The target is the Microcin J25-processing protein McjB C-terminal domain-containing protein from Burkholderiaceae.

Target sequence: MGEAKRRKAEIDELKRARDGWRQDLTADEKAIAEVAERLHERLVVERGFVGGCYQLAFFLRLFLKERCGIEVTPIVGYINDTTGPVMASHAWIEFGGKKTDISLTRTEYPEFQPPGALLIHDHVVRRGTVLHTYHLAQSTESLAREVEMARSDPHTSAVVQHKQREHAIMSDRATDDAKIQQYFKSAPPQLSYDVLARLAS

Starting binder sequence: MTLEERIIWIIEDMVRAVKNYIKSERLLKELLKESGGNADPERVQRLVDQLEYAILAYEELKEDLEEVVEKWKASQ

The predicted pose of the binder on its target:
């Protein structure tokens, strides 16, 4: 019988599986994970930050290079939340072909953008409410849906065009550390490089 | 963020996990009905995975809630 005992044993097994991957990390991978998780705890959890996937990916690129000598690759691509065909522009970092993403666990409008996972080197450290898939390019179906949305009225058309332009600008920025540094020169004071660096240290 | 705000945030996410479970279950039922037994196996598997993911997410959130509530009690 022991239904409560079976549940506890199941939960304990899940906790062990969740954390076991950490023992196989290289020193560089461990440093990346520690910085990413600390920033997520202090910025997203404690301070309630939402959005800013580009800022966080670009920050991690600059900070890990400057502080740790570790070169992660910022990626500007797309995510899908599996609830429909529309994809959203998104940014994360990759190291050794594995993804780290700290920006999905809180969203500004959770009823429309369900929270996603905290992802460290492809491992789901904290589940969100949906599984996201990650893509370098927008699908044909998602593009068609954006065209339909843009036809609905001038305001929606302007929003779609703005997001497309933003994606192109950020995608270009991701290829060049100088452009990333310039991005932070115009950042709001509360999201400056120095503020984020203190939170990540 | 205060401990009270963190508690509210966790509760809201628990509700979202339940809502996403229900949505995935509905999508899976619709897929199976519409296909007449010919549903795309990858689509079916992704929806089944989404159901299990939502259950596990809810359980993790419940553990988080218990921890934050204990911190809140200690702060009273």
């Amino acid at each position: 019988m022991g239904e409560a005992k079976r549940r506890k044993a199941e939960i304990d097994e899940l906790k062990r599986a969740r954390d076991g991957w950490r023992q196989d990390l290289t020193a560089d991978e461990k440093a990346i994970a520690e910085v990413a998780e600390r920033l997520h705890e202090r910025l997203v959890v404690e301070r309630g930050f939402v959005g800013g996937c580009y800022q966080l990916a670009f920050f991690l690129r600059l900070f890990l290079k400057e502080r740790c000598g570790i070169e992660v690759t910022p990626i500007v691509g797309y995510i899908n939340d599996t609830t429909g065909p529309v994809m959203a522009s998104h940014a994360w970092i990759e190291f050794g072909g594995k993804k780290t993403d700290i920006s999905l666990t809180r969203t500004e409008y959770p009823e429309f953008q369900p929270p996603g996972a905290l992802l460290i080197h492809d491992h789901v450290v904290r589940r969100g409410t949906v599984l996201h898939t990650y893509h370098l390019a927008q699908s044909t179906e998602s593009l068609a849906r954006e065209v339909e949305m843009a036809r609905s009225d001038p305001h929606t058309s302007a929003v779609v065009q703005h997001k497309q332009r933003e994606h192109a600008i950020m995608s270009d920025r991701a290829t060049d550390d100088a452009k990333i540094q310039q991005y932070f020169k115009s950042a709001p004071p509360q999201l400056s490089y120095d503020v984020l660096a203190r939170l990540a240290s | 963020m205060t401990l009270e705000e963190r508690i509210i945030w966790i509760i809201e996410d628990m509700v979202r996990a339940v809502k996403n479970y229900i949505k995935s279950e509905r999508l899976l039922k619709e897929l199976l009905k519409e296909s007449g037994g010919n549903a795309d196996p990858e689509r079916v598997q992704r929806l089944v995975d989404q159901l299990e993911y939502a259950i596990l997410a809810y359980e993790e959130l419940k553990e988080d809630l218990e921890e934050v509530v204990e911190k809140w009690k200690a702060s009273q």

Every structure and binding effect described here is a computer prediction, not a measurement.

## Variant 1: position 53

True or false: is the binder predicted to be weaker with Y53→Q, in its second helix?

Result: False, it is predicted to be stronger. Like the tyrosine, glutamine rests against target R127, V130 and L131 and hydrogen-bonds to the G128 backbone. It trades contact with T129 for a hydrogen bond to R127, while binder E60 gains a salt bridge to target R18. These polar links may explain the gain, and Q53 is carried forward.

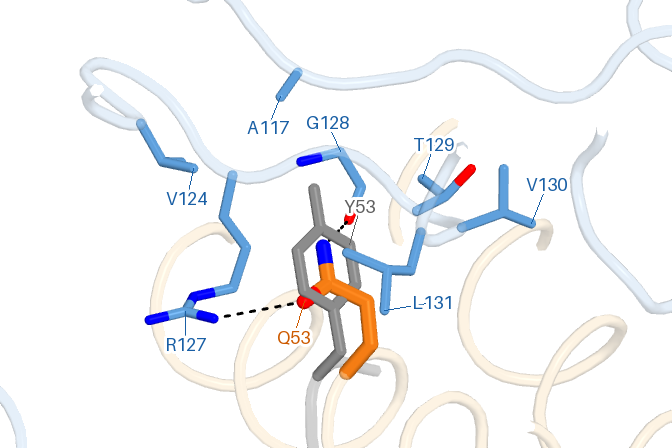
Y53→Q near target R127, G128, V130 and L131, with the old side chain gray, the new one orange and the target blue. Only one of the repeated predictions is pictured each time, with dashes for its possible hydrogen bonds; only those that persist from model to model count as bonds in the text.

## Variant 2: positions 59, 63 and 64

Do E59→Q, E63→Q and D64→W loosen the binder's predicted hold?

Result: Yes, greatly, and no reliable bound structure emerges. None of these second-helix residues had a stable target contact, so the cause is unclear. Removing three negative charges may weaken attraction to the target's nearby lysines and arginines.

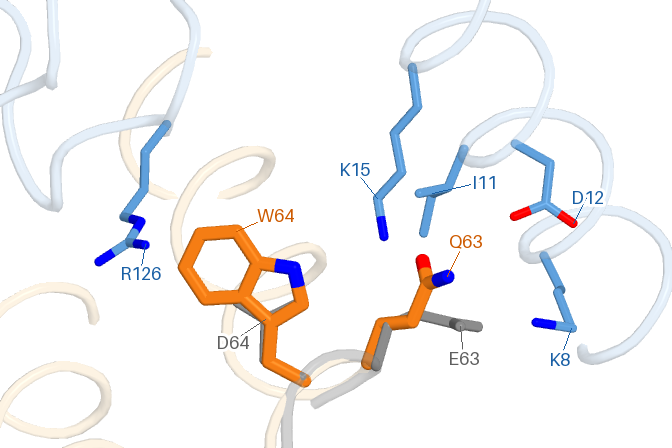
E63→Q and D64→W, overlaid on the earlier pose, near target K8, K15 and R126.

## Variant 3: positions 6, 47 and 60

What do R6→K, L47→R and E60→D do to predicted binding strength?

Result: It decreases. Binder R6 sat near the like-charged target R126, whereas K6 makes no lasting contact, and R47 only grazes target T83. The shorter D60 keeps its salt bridge to target R127 but loses the one to R18 and the hydrogen bond to R127's backbone. The binder also shifts position. Reduced reach at 60 is a plausible cause, though it is not tested alone.

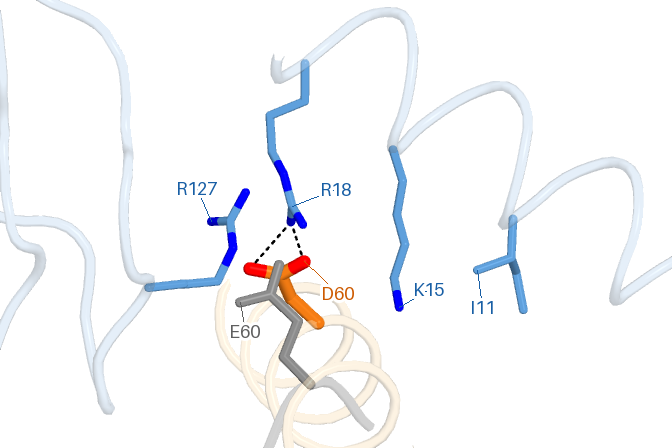
E60→D near target R18 and R127.

## Variant 4: positions 17, 22 and 53

True or false: do A17→V, I22→R and Q53→Y make a weaker predicted binder?

Result: False, predicted binding barely shifts. Binder V17 brushes target T129 as alanine did, and position 22 stays out of contact. Tyrosine gives up glutamine's hydrogen bond to target R127 but adds one to the V130 backbone. Elsewhere, a salt bridge forms between binder D64 and target R126 as another breaks between binder K19 and target E111. Gains and losses may cancel, and the best design so far keeps Q53.

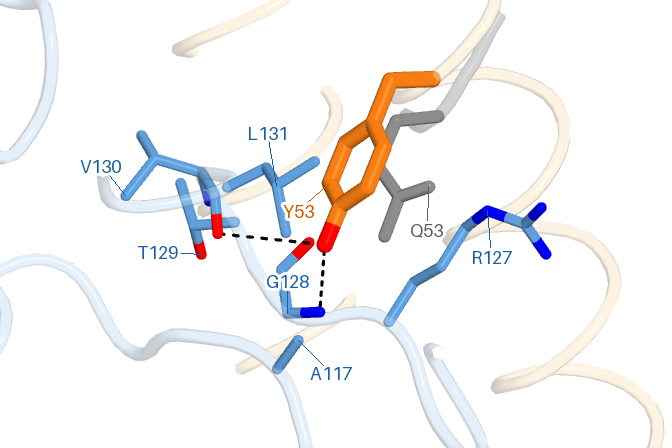
Q53→Y near target R127, G128, V130 and L131.

## Variant 5: positions 47, 56 and 63

Do L47→F, L56→F and E63→R reduce the modelled grip on the target?

Result: Yes, sharply, leaving the binder's placement uncertain. Of these residues only L56 had a steady contact, lying against target R127. A rigid ring may fit poorly there, or reversing the charge at 63 may repel the target's basic residues.

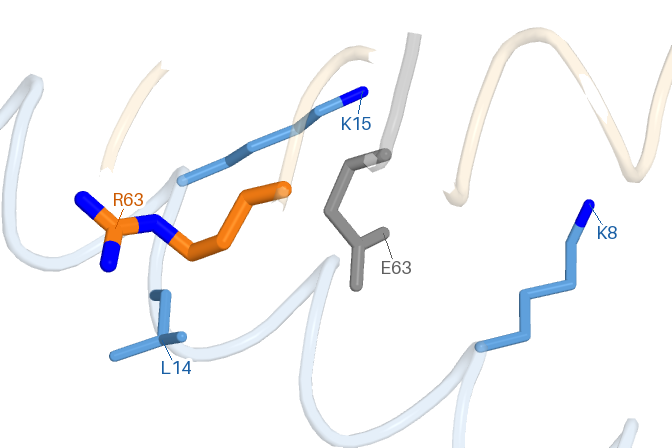
E63→R near target K8, L14 and K15.

## Variant 6: positions 17, 47 and 55

How do A17→S, L47→V and I55→L affect expected binding strength?

Result: It falls steeply, with no dependable docking. Binder A17 only skimmed target T129, and the other two had no regular contact, so the interface offers no explanation. Even modest changes might disturb how the binder's helices fit together.

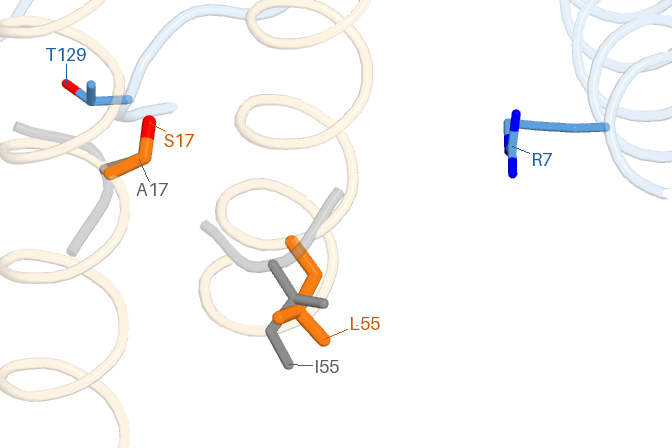
A17→S and I55→L, with target R7 and T129.

## Variant 7: positions 47, 50 and 54

True or false: do L47→Q, Q50→L and A54→V weaken predicted binding?

Result: True, it is predicted to be far weaker, and the complex is unresolved. Binder Q50 hydrogen-bonded to target T82 and the backbones of D81 and L131, which a leucine side chain cannot do. That makes Q50→L the leading suspect, since L47 had no steady contact and A54 hardly reached target T129, but the mutations are not separated.

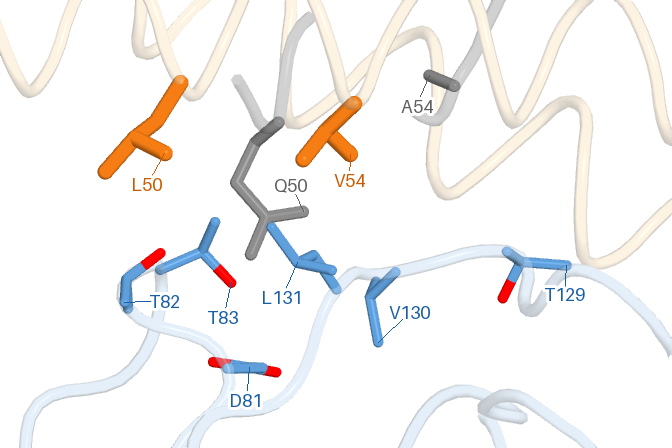
Q50→L and A54→V, overlaid on the earlier pose, near target D81, T82, T129 and L131.

## Variant 8: position 9

Does W9→Y, in the first helix, loosen the predicted hold?

Result: Yes, drastically, and no convincing complex forms. The binder's tryptophan lay against target V45 and R106. Its broad double ring suits both a nonpolar valine and the long side chain of an arginine, and tyrosine probably covers too little of this patch. This time the loss belongs to a single mutation.

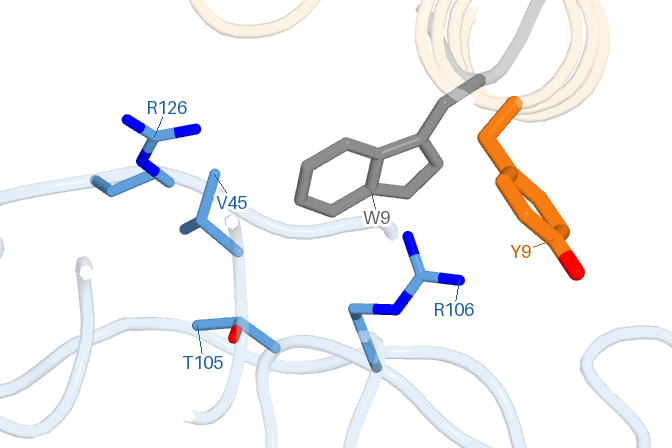
W9→Y near target V45, T105 and R106.

## Variant 9: positions 1, 27 and 64

What is the impact of M1→I, L27→V and D64→E on computed binding strength?

Result: It drops heavily, and the binder cannot be placed with confidence. Binder M1 lightly touched target V45, E46 and R106, L27 leaned on T83, and D64 had no consistent partner. Valine is shorter than leucine and less suited to a helix, so it may lose T83, but these few contacts hardly explain so large a drop.

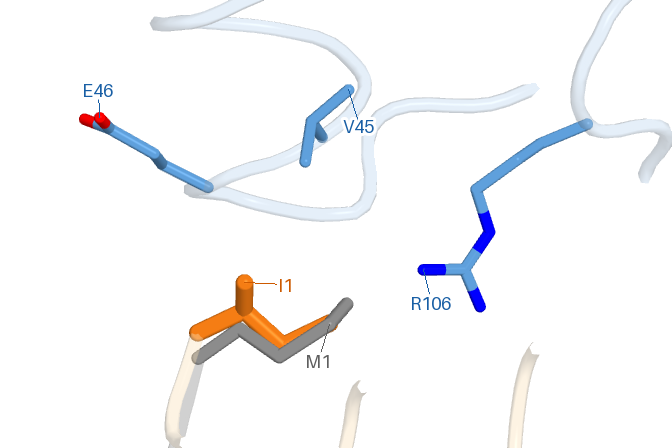
M1→I, overlaid on the earlier pose, near target V45, E46 and R106.

## Variant 10: positions 56, 60 and 64

True or false: is the binder expected to be weaker with L56→M, E60→K and D64→N?

Result: True, it is expected to be much weaker, with no trustworthy binding mode. Binder E60 formed salt bridges with target R18 and R127, so lysine would put a positive charge between two others. Repulsion is a likely contributor, although the variant also replaces a leucine touching R127 and removes the acid at 64.

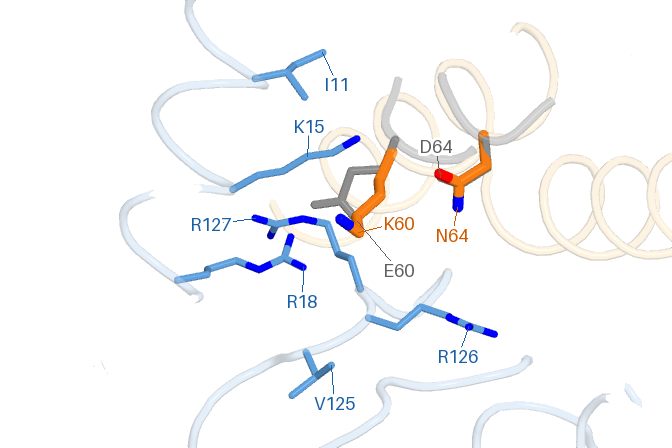
E60→K and D64→N, overlaid on the earlier pose, near target R18, R126 and R127.

## Variant 11: positions 27, 57 and 59

Do L27→E, A57→V and E59→L reduce the computed hold on the target?

Result: Yes, severely, and the bound arrangement becomes unclear. Binder A57 nestled against target R127, where a branched valine may be too bulky. Glutamate at 27 puts a charge where leucine met target T83, while E59 had no steady partner. Any of the three could contribute.

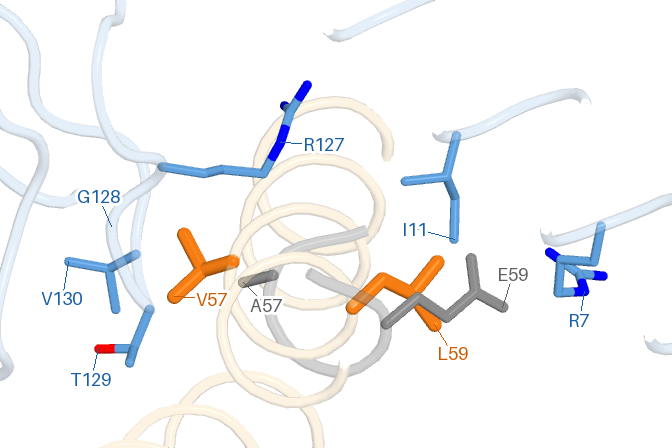
A57→V and E59→L, overlaid on the earlier pose, near target R7, I11, R127 and G128.

## Variant 12: positions 17, 53 and 54

What do A17→T, Q53→Y and A54→L do to modelled binding strength?

Result: It increases greatly. Binder L54 presses against target T129, which alanine hardly reached, and T17 lightly touches G128 and T129. Y53 drops the hydrogen bond to target R127 but keeps the packing and the bond to the G128 backbone. Binder K19 loses its bridge to target E111, and Q50 its bond to D81.

Tyrosine brought no net gain in variant 4, so better filling around target T129 may be what helps, though no mutation is isolated. All three are carried forward.

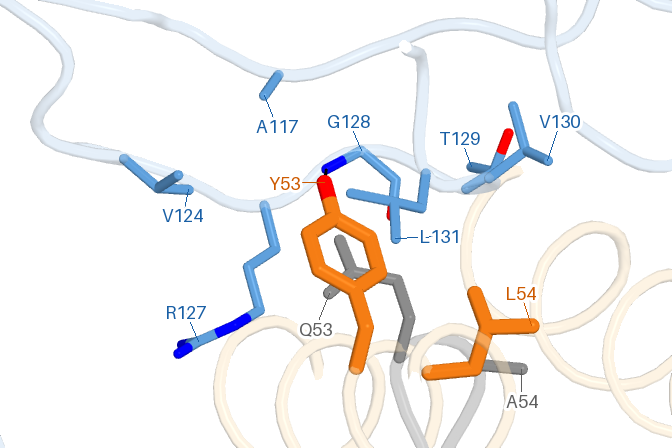
Q53→Y and A54→L near target R127, G128, T129, V130 and L131.

## Variant 13: position 62

True or false: does K62→R make the predicted binding weaker?

Result: False, the prediction hardly moves. Both residues are positive, and neither makes sustained contact with the target from this spot on the second helix. The best design so far keeps its lysine.

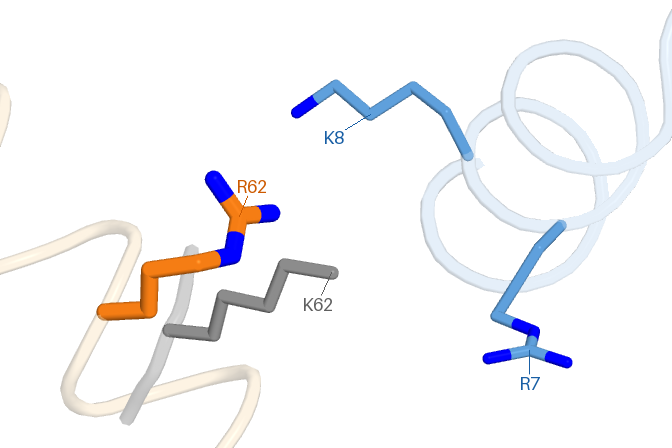
K62→R, with target R7 and K8.

## Variant 14: positions 24, 61 and 62

Do S24→I, L61→H and K62→R loosen the expected hold?

Result: No, the predicted hold becomes firmer. Binder S24 scarcely met target T83, whereas the larger, nonpolar I24 sits against both T82 and T83. Unlike leucine, H61 contacts target G128 and hydrogen-bonds to its backbone. Binder Y53 moves its hydrogen bond to the target's R127 backbone, K19 regains E111, and L54 loses its packing on T129.

R62 still has no partner and made little difference alone, so the gain probably comes from I24, H61 or both. All three are kept.

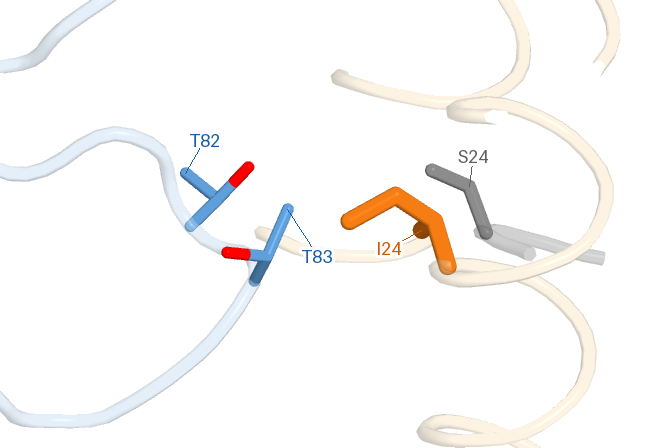
S24→I near target T82 and T83.

## Variant 15: position 67

How does E67→D affect predicted binding strength?

Result: It is essentially unaffected. Binder E67 forms a salt bridge with target K15, which the shorter aspartate only just reaches. This bridge seems to add little, or a nearby negative charge may be enough. E67 stays.

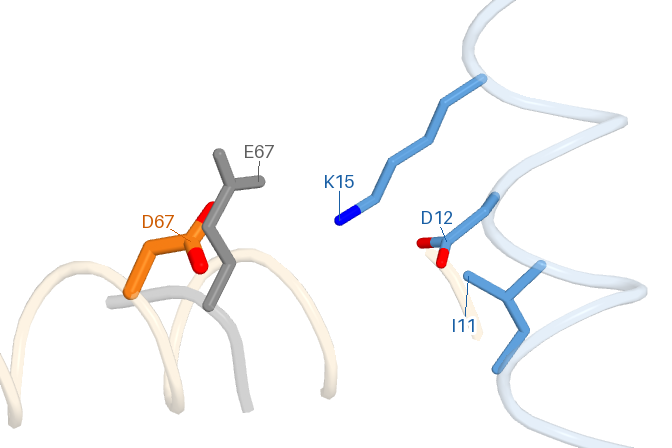
E67→D near target I11, D12 and K15.

## What this target wants

The best design overall is variant 14, predicted to bind far better than the starting binder and with a confidently modelled interface. It carries A17→T, S24→I, A54→L, L61→H and K62→R, with tyrosine restored at 53.

Final sequence: MTLEERIIWIIEDMVRTVKNYIKIERLLKELLKESGGNADPERVQRLVDQLEYLILAYEEHREDLEEVVEKWKASQ

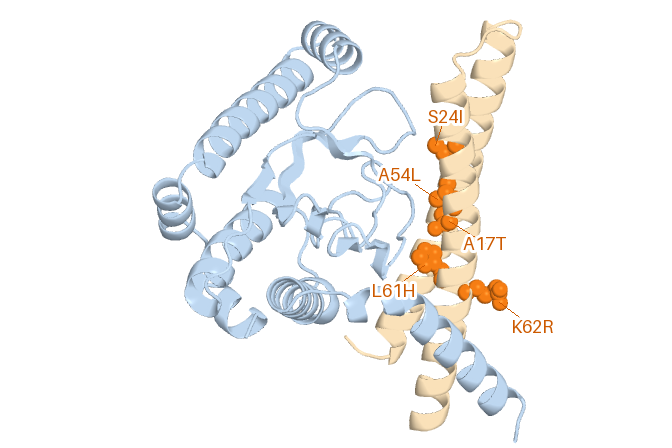
The final complex, with the target pale blue, the binder pale orange and side chains that differ from the start as orange spheres.

The predictions favor a binder that surrounds the target's R127–L131 stretch. Binder Y53, L56 and A57 pack against R127, while N20, Q50, Y53, E60 and H61 hydrogen-bond to the stretch's backbone. Position 53 accepts glutamine or tyrosine, and T17 and L54 arrive with tyrosine in the largest predicted gain. On the first helix, the predictions favor tryptophan at 9 against target V45 and R106, and nonpolar I24 and L27 against the T82–T83 loop.

They also favor acids facing the target's positive residues. In the final model, binder E60, E63, E66 and E67 pair with target R127, R18, R7 and K15, respectively. Position 67 tolerates a shorter acid, and 62 takes lysine or arginine.

The clearest mutation to avoid is W9→Y. With less certainty, because they come from combined mutations, the predictions also argue against shortening E60, reversing the charge at 60 or 63, removing Q50's hydrogen bonds, enlarging A57 or replacing L27.